Nanobody mutations against a Microbacterium album toxin

The nanobody covers a patch of this toxin made of neighbouring strands, stretches of helix and their connecting loops, where hydrophobic side chains lie among charged ones.

Target sequence: MMAIEWRSSAFKHYPQEDAEHAIRHRKFVLEHFDIDIEDGKPFDLFIGPARDGRMLEVFINRSAPPVAKVFHVLHLKDKTKRRAREIIEQRKGQTP

Starting nanobody: EVQLVESGGGTVQPGGSLRLSCEVSGTTVSNVDVGWDRQAPGKQRELVATIIRGFSPMYADSVKGRFAISRDKDKNTVYLEMNNLKPEDTAVYYCDVDIPIRGIGVSIRSWGQGTQVTVSS

The two are predicted to dock like this:
Amino acid sequence: MMAIEWRSSAFKHYPQEDAEHAIRHRKFVLEHFDIDIEDGKPFDLFIGPARDGRMLEVFINRSAPPVAKVFHVLHLKDKTKRRAREIIEQRKGQTP
Amino acid sequence: EVQLVESGGGTVQPGGSLRLSCEVSGTTVSNVDVGWDRQAPGKQRELVATIIRGFSPMYADSVKGRFAISRDKDKNTVYLEMNNLKPEDTAVYYCDVDIPIRGIGVSIRSWGQGTQVTVSS
Repeated sequence: MMAIEWRSSAFKHYPQEDAEHAIRHRKFVLEHFDIDIEDGKPFDLFIGPARDGRMLEVFINRSAPPVAKVFHVLHLKDKTKRRAREIIEQRKGQTP
Repeated sequence: EVQLVESGGGTVQPGGSLRLSCEVSGTTVSNVDVGWDRQAPGKQRELVATIIRGFSPMYADSVKGRFAISRDKDKNTVYLEMNNLKPEDTAVYYCDVDIPIRGIGVSIRSWGQGTQVTVSS
């Protein structure tokens, strides 16, 4: 059985129901967005709406199946959008 | 090219059951994130169920306990088992698949043509 693990600090700003909504209604996923400094593992960026439509950024570590660890849920920040674009452009330049 | 073909829709009475199927070609269902959407007339498309790779299935509150999403890797097919159907479940149901662009990691979502589910007394 696979499960989603929720780090308690992830819900500082938004409840679990909004994070689940954003994941289900995801508009954008970028794999290996960054490395979680706490465990050295890569995590993915999900962007999707909360139940009220506000766009959220959700960080999910999917490196240790069958468990996915959600450790960040926050309104989508401009710096996150900029970093995602930078990563995409860097990867496009490296892809033949 | 990824192609999705939904089937299994139909008309049932309230309390009835249906199983929707989504045959996938061009990729392996176990390697991609999959889901089911629905759209009722005059309403926005709703994501009702998804399996994100390596995760337990997730469901909209309106269908929890009644619907079950699954995959069969041998048939390369995604299923939606729908039980205790209600008139509110009437919609066109679409299978979806997220495909990561190789080397970049951004995902593109593809949908099938849809299959109609009608729940009426």

Residues are numbered sequentially along each chain, without an antibody numbering scheme. All structures and outcomes here are computed, and none is a laboratory measurement. Each mutant is built on and compared with the working design, the best so far.

1. Q: Is I52T/G54E/M58Q likely to make the binder stickier? A: No, likely less sticky, and its placement becomes uncertain. In CDR2, I52 lies against target I23, F46 and R62, and M58 against E20 and I23. Polar replacements may suit this largely hydrophobic patch poorly, though the charge added at 54 could also contribute.

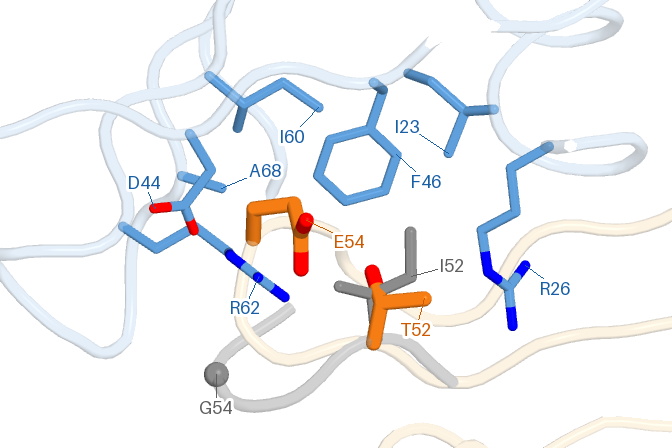
G54E and I52T overlaid on the earlier pose near target I23, F46 and R62, with old side chains gray, new ones orange and target residues blue. Each close-up shows one of several predicted models, with close polar atoms joined by dashes; only those that persist from model to model count as bonds in the text.

2. Q: What consequence does R53S/D98S/G103T/G105L have for binding? A: Predicted binding weakens, with no reliable pose. The serines remove two salt bridges, binder R53 to target E31 and binder D98 to target R26. Replacing two CDR3 glycines may also restrict that loop, and the effects cannot be separated.

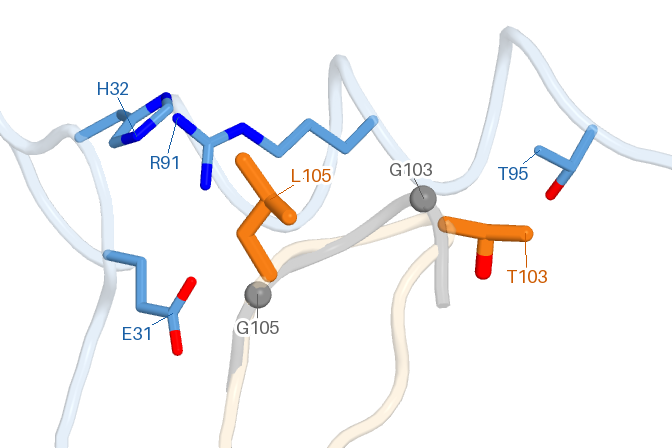
G105L and G103T near target E31, H32, R91 and T95.

3. Q: Does the T50W/M58I/D98Q variant lose affinity? A: Yes, a large loss is predicted, and the complex cannot be placed with confidence. Binder T50 hydrogen bonds to target R26 and D98 pairs with its charge. A bulky tryptophan and a neutral glutamine plausibly disrupt both, while M58I reshapes the contact with target I23.

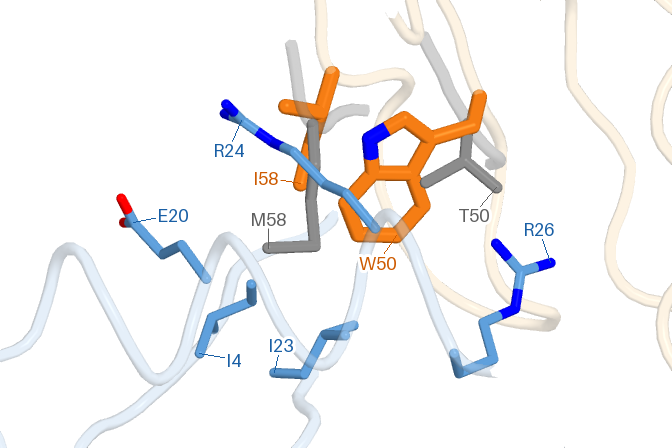
T50W and M58I near target E20, I23, R24 and R26.

4. Q: Is R109S likely to make the binder stickier? A: No, likely less sticky, with no dependable pose. R109 in CDR3 rests against target R26 and hydrogen bonds to its backbone. Serine removes a pairing of like charges, but is probably too short to keep those contacts.

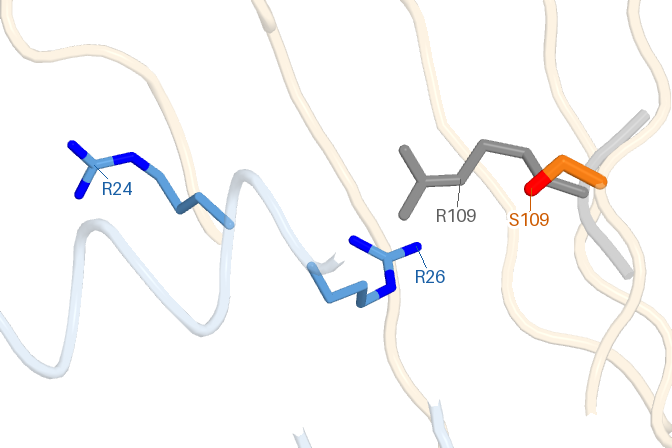
R109S near target R24 and R26.

5. Q: What consequence does S107I have for binding? A: Predicted binding becomes stronger, and this mutant becomes the working design. Position 107 in CDR3 keeps its backbone hydrogen bond with target V29, and isoleucine adds packing against V29 and E31. Branched hydrophobic side chains suit strand pairing, which may explain the gain. Binder M58 also reaches target R24, although L47, Y59 and R109 lose hydrogen bonds.

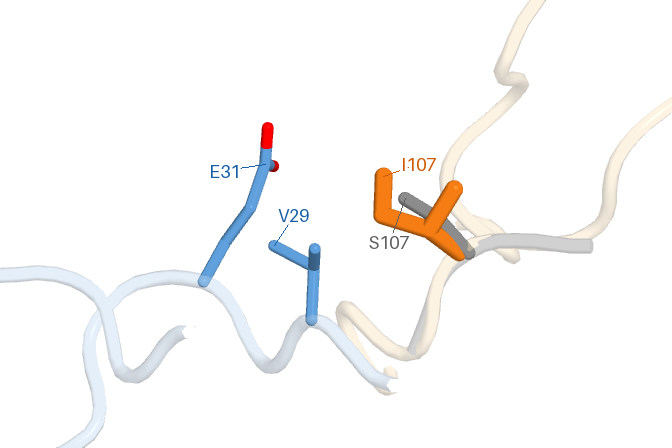
S107I beside target V29 and E31.

6. Q: Does the T50R/G54E/Y59A/I107V variant lose affinity? A: Yes, predicted affinity falls sharply. Binder E54 gains a salt bridge with target R62, and D33 gains one with R26. However, R50 replaces a hydrogen bond to R26 with a nearby positive charge, and V107 no longer reaches target E31. Repulsion and thinner packing may outweigh the new bridges.

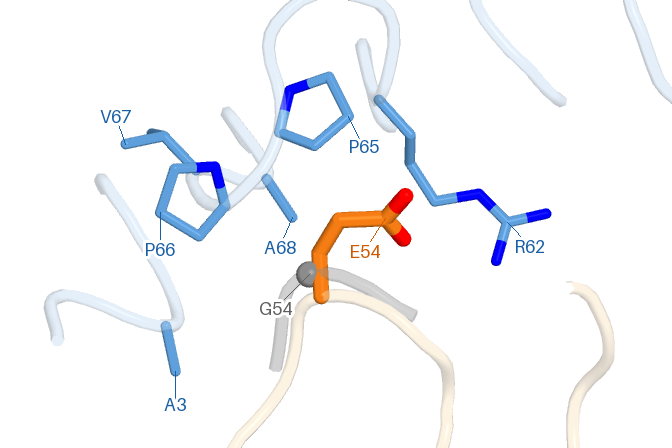
G54E near target R62, P65, P66 and A68.

7. Q: Is P100V likely to make the binder stickier? A: No, likely far less sticky, and the pose becomes unreliable. P100 in CDR3 sits against target E31. Proline restricts the backbone, so it may be holding this version of the loop in shape.

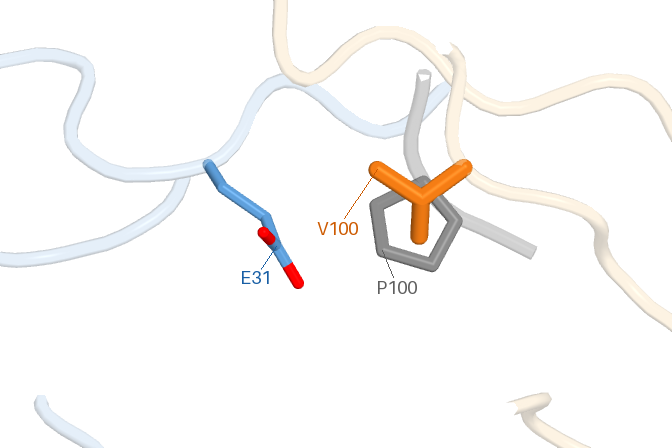
P100V beside target E31.

8. Q: What consequence does F55L/S56P/G105N have for binding? A: Predicted binding becomes much stronger, and all three mutations enter the working design. In CDR2, L55 covers less than phenylalanine did, touching target I4, I60 and R62. P56 settles against target M2, A3 and I4, which serine hardly engaged, and may stiffen the turn. In CDR3, N105 shifts its backbone hydrogen bond from target E31 to V29. The gain belongs to the group, and comes despite binder D33 losing its salt bridge with R62.

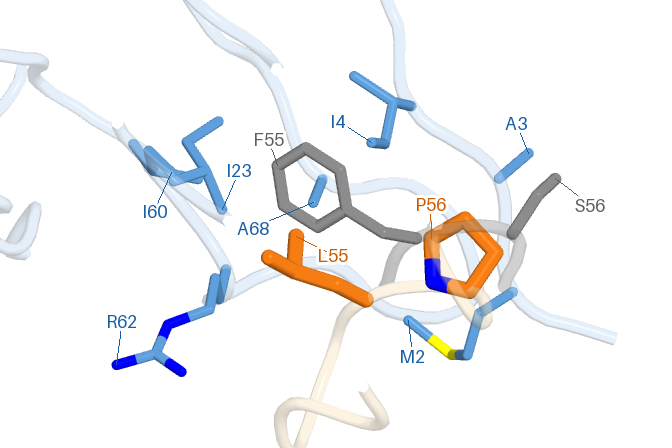
F55L and S56P near target M2, A3, I4, I60 and R62.

9. Q: Does the I99T variant lose affinity? A: Yes, a loss is predicted. Neither side chain at this CDR3 position keeps contact with the target, and binder residues 104, 105 and 107 actually gain backbone hydrogen bonds. The contacts do not explain the result, though isoleucine may support the loop internally.

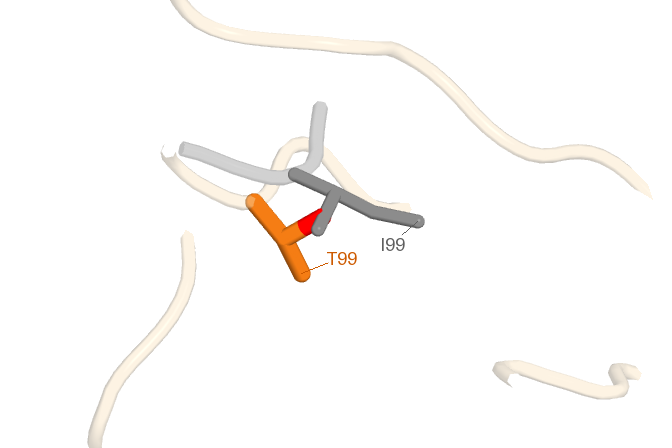
I99T, with no target residue close enough to draw.

10. Q: Is I108L likely to make the binder stickier? A: No, likely about unchanged, so I108 stays. The swap preserves size and hydrophobicity at a CDR3 position with no consistent target contact.

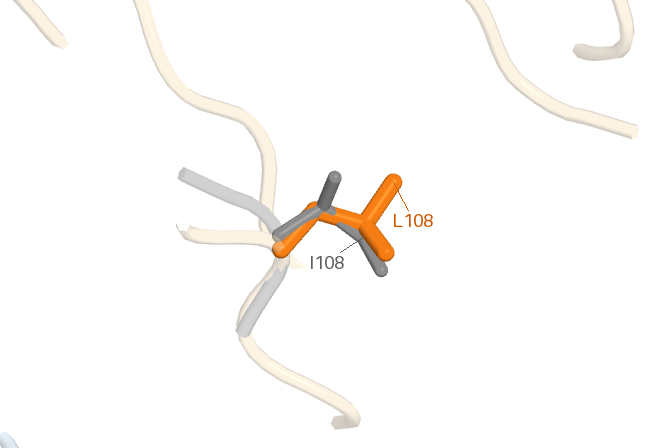
I108L, with no target residue within drawing range.

11. Q: What consequence does I52E have for binding? A: Predicted binding becomes much weaker, and no trustworthy pose emerges. Binder I52 lies against target R26 and F46. Glutamate might seem a partner for the arginine, but burying a charge beside the aromatic ring probably costs more than it returns.

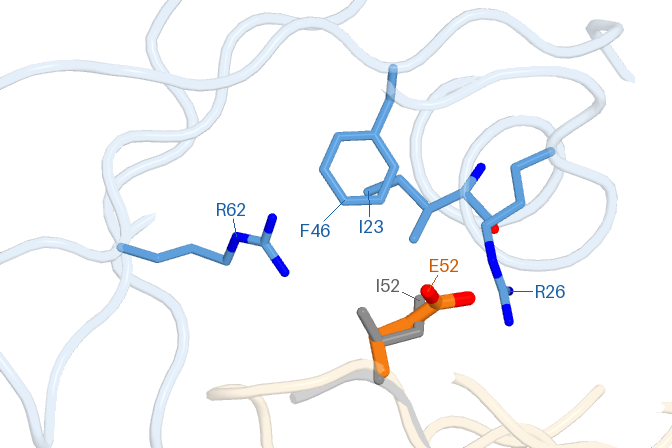
I52E overlaid on the earlier pose near target I23, R26, F46 and R62.

12. Q: Does the D98A/P100V/I104V/N105G variant lose affinity? A: No, it gains predicted affinity and becomes the working design. A98 gives up the salt bridge to target R26, but D33 in CDR1 takes it over. V100 packs against target V29, G105 keeps the backbone bond to V29, and V104 only grazes F28 and I88. Since P100V alone fared badly earlier, its effect appears to depend on the surrounding residues.

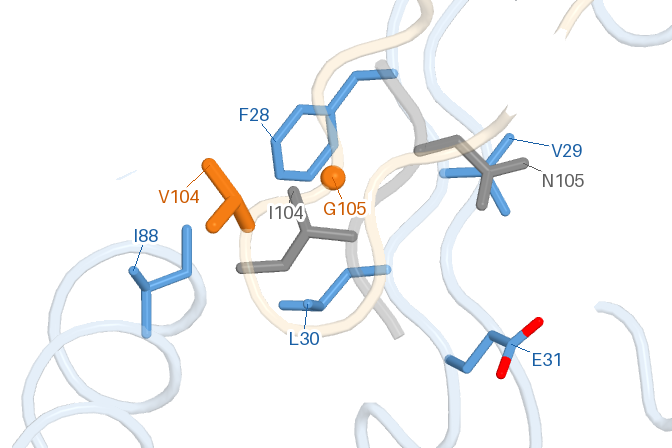
N105G and I104V near target F28, V29, E31 and I88.

13. Q: Is L55T/M58F/G105P/I107V likely to make the binder stickier? A: No, likely far less sticky, with its position unresolved. Proline lacks the amide hydrogen that position 105 may need for pairing with target V29. Threonine offers less hydrophobic surface to target F46 and I60, phenylalanine is less adaptable than M58, and valine shortens side chain 107. Any of these could contribute.

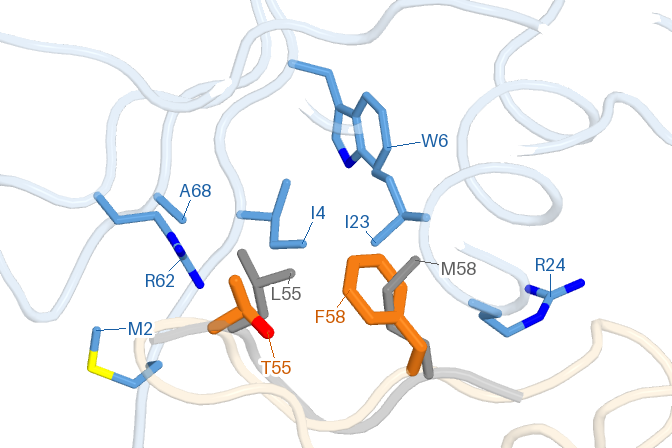
M58F and L55T near target I4, I23, R24 and R62.

14. Q: What consequence does D33R/R53A/L55M/V106T have for binding? A: Predicted binding weakens greatly, leaving no credible pose. D33R turns the partner of target R26 into a like charge, a plausible cause. It is not isolated, however: binder R53 also has a backbone hydrogen bond to target R62, L55 fits against F46 and I60, and V106 brushes F28.

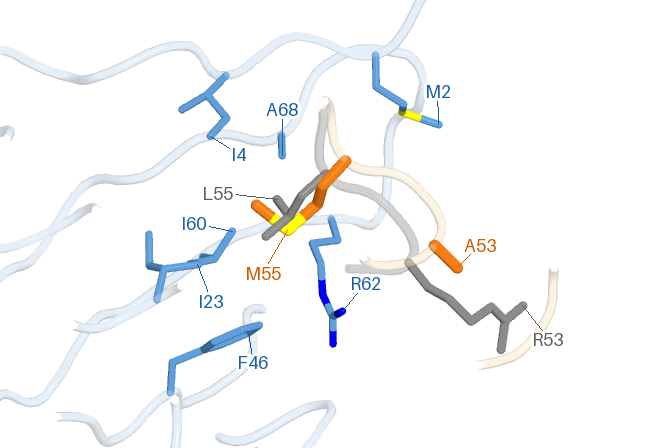
L55M and R53A overlaid on the earlier pose near target F46, I60 and R62.

15. Q: Does the R53I/M58Y/V104I/I107G variant lose affinity? A: Yes, a large drop is predicted. Binder I53 keeps the backbone bond to target R62, and I104 gains contact with I88, R91 and K92. Yet Y58 touches only target R24, losing I4, E20 and I23, while G107 trades packing along R26 to F28 for a backbone bond with V29. The lost packing seems to matter more.

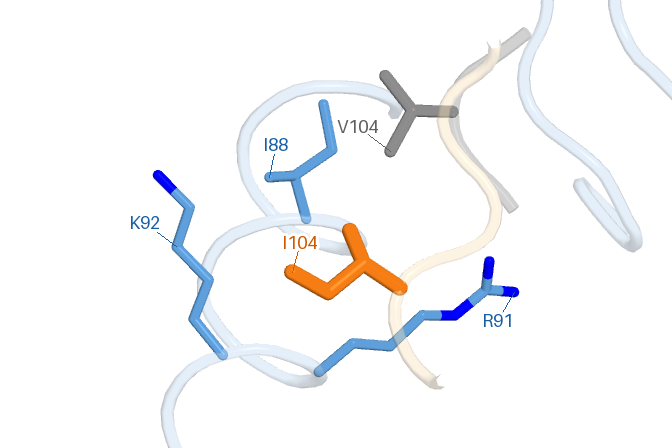
V104I near target I88, R91 and K92, with the old binder overlaid on the new pose.

16. Q: Is I52T/P56V/Y59D/G105D likely to make the binder stickier? A: No, likely far less sticky, and its docking is uncertain. Binder T52 brings a polar group toward target I23 and F46, and V56 removes the ring lying against M2 to I4. The aspartates add charge at positions with backbone bonds to target R24 and V29. No single cause can be assigned.

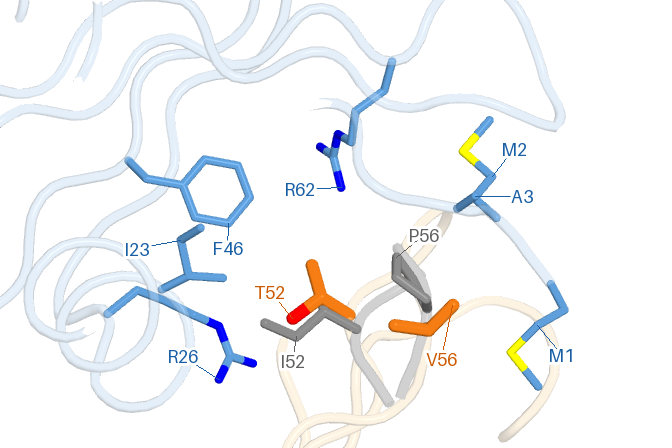
I52T and P56V near target M2, A3, I23 and F46.

The best design overall is mutant 12, which carries F55L/S56P/D98A/P100V/I104V/S107I, with position 105 back to glycine. Its predicted binding is far better than that of the starting nanobody, and its interface is modelled with confidence.

Final nanobody: EVQLVESGGGTVQPGGSLRLSCEVSGTTVSNVDVGWDRQAPGKQRELVATIIRGLPPMYADSVKGRFAISRDKDKNTVYLEMNNLKPEDTAVYYCDVAIVIRGVGVIIRSWGQGTQVTVSS

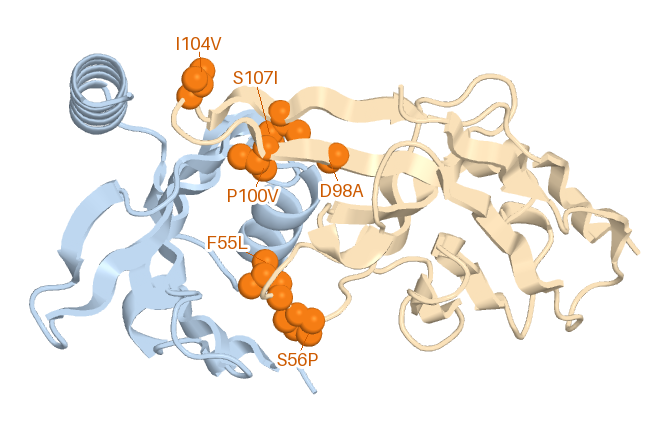
The final complex, with the target pale blue, the binder pale orange and side chains that differ from the start as orange spheres.

What does this target want from a binder? The predictions favor hydrophobic CDR2 side chains over target M2 to I4, I23, F46 and I60: isoleucine at 52, leucine at 55, proline at 56 and flexible methionine at 58. Along the target strand from K27 to V29, they favor isoleucine at binder 107 and a backbone at 105 able to hydrogen bond. Target R26 suits an acidic partner, supplied first by D98 and finally by D33. Binder L47 and Y59 add backbone bonds to target R24, and K64 pairs with E20.

The predictions argue against charge at binder 52, serine at 109 and threonine at 99, even though 99 has no lasting target contact. On the weaker evidence of combined mutations, they also disfavor threonine at 52, aromatics at 58, proline at 105 and new arginines facing target R26.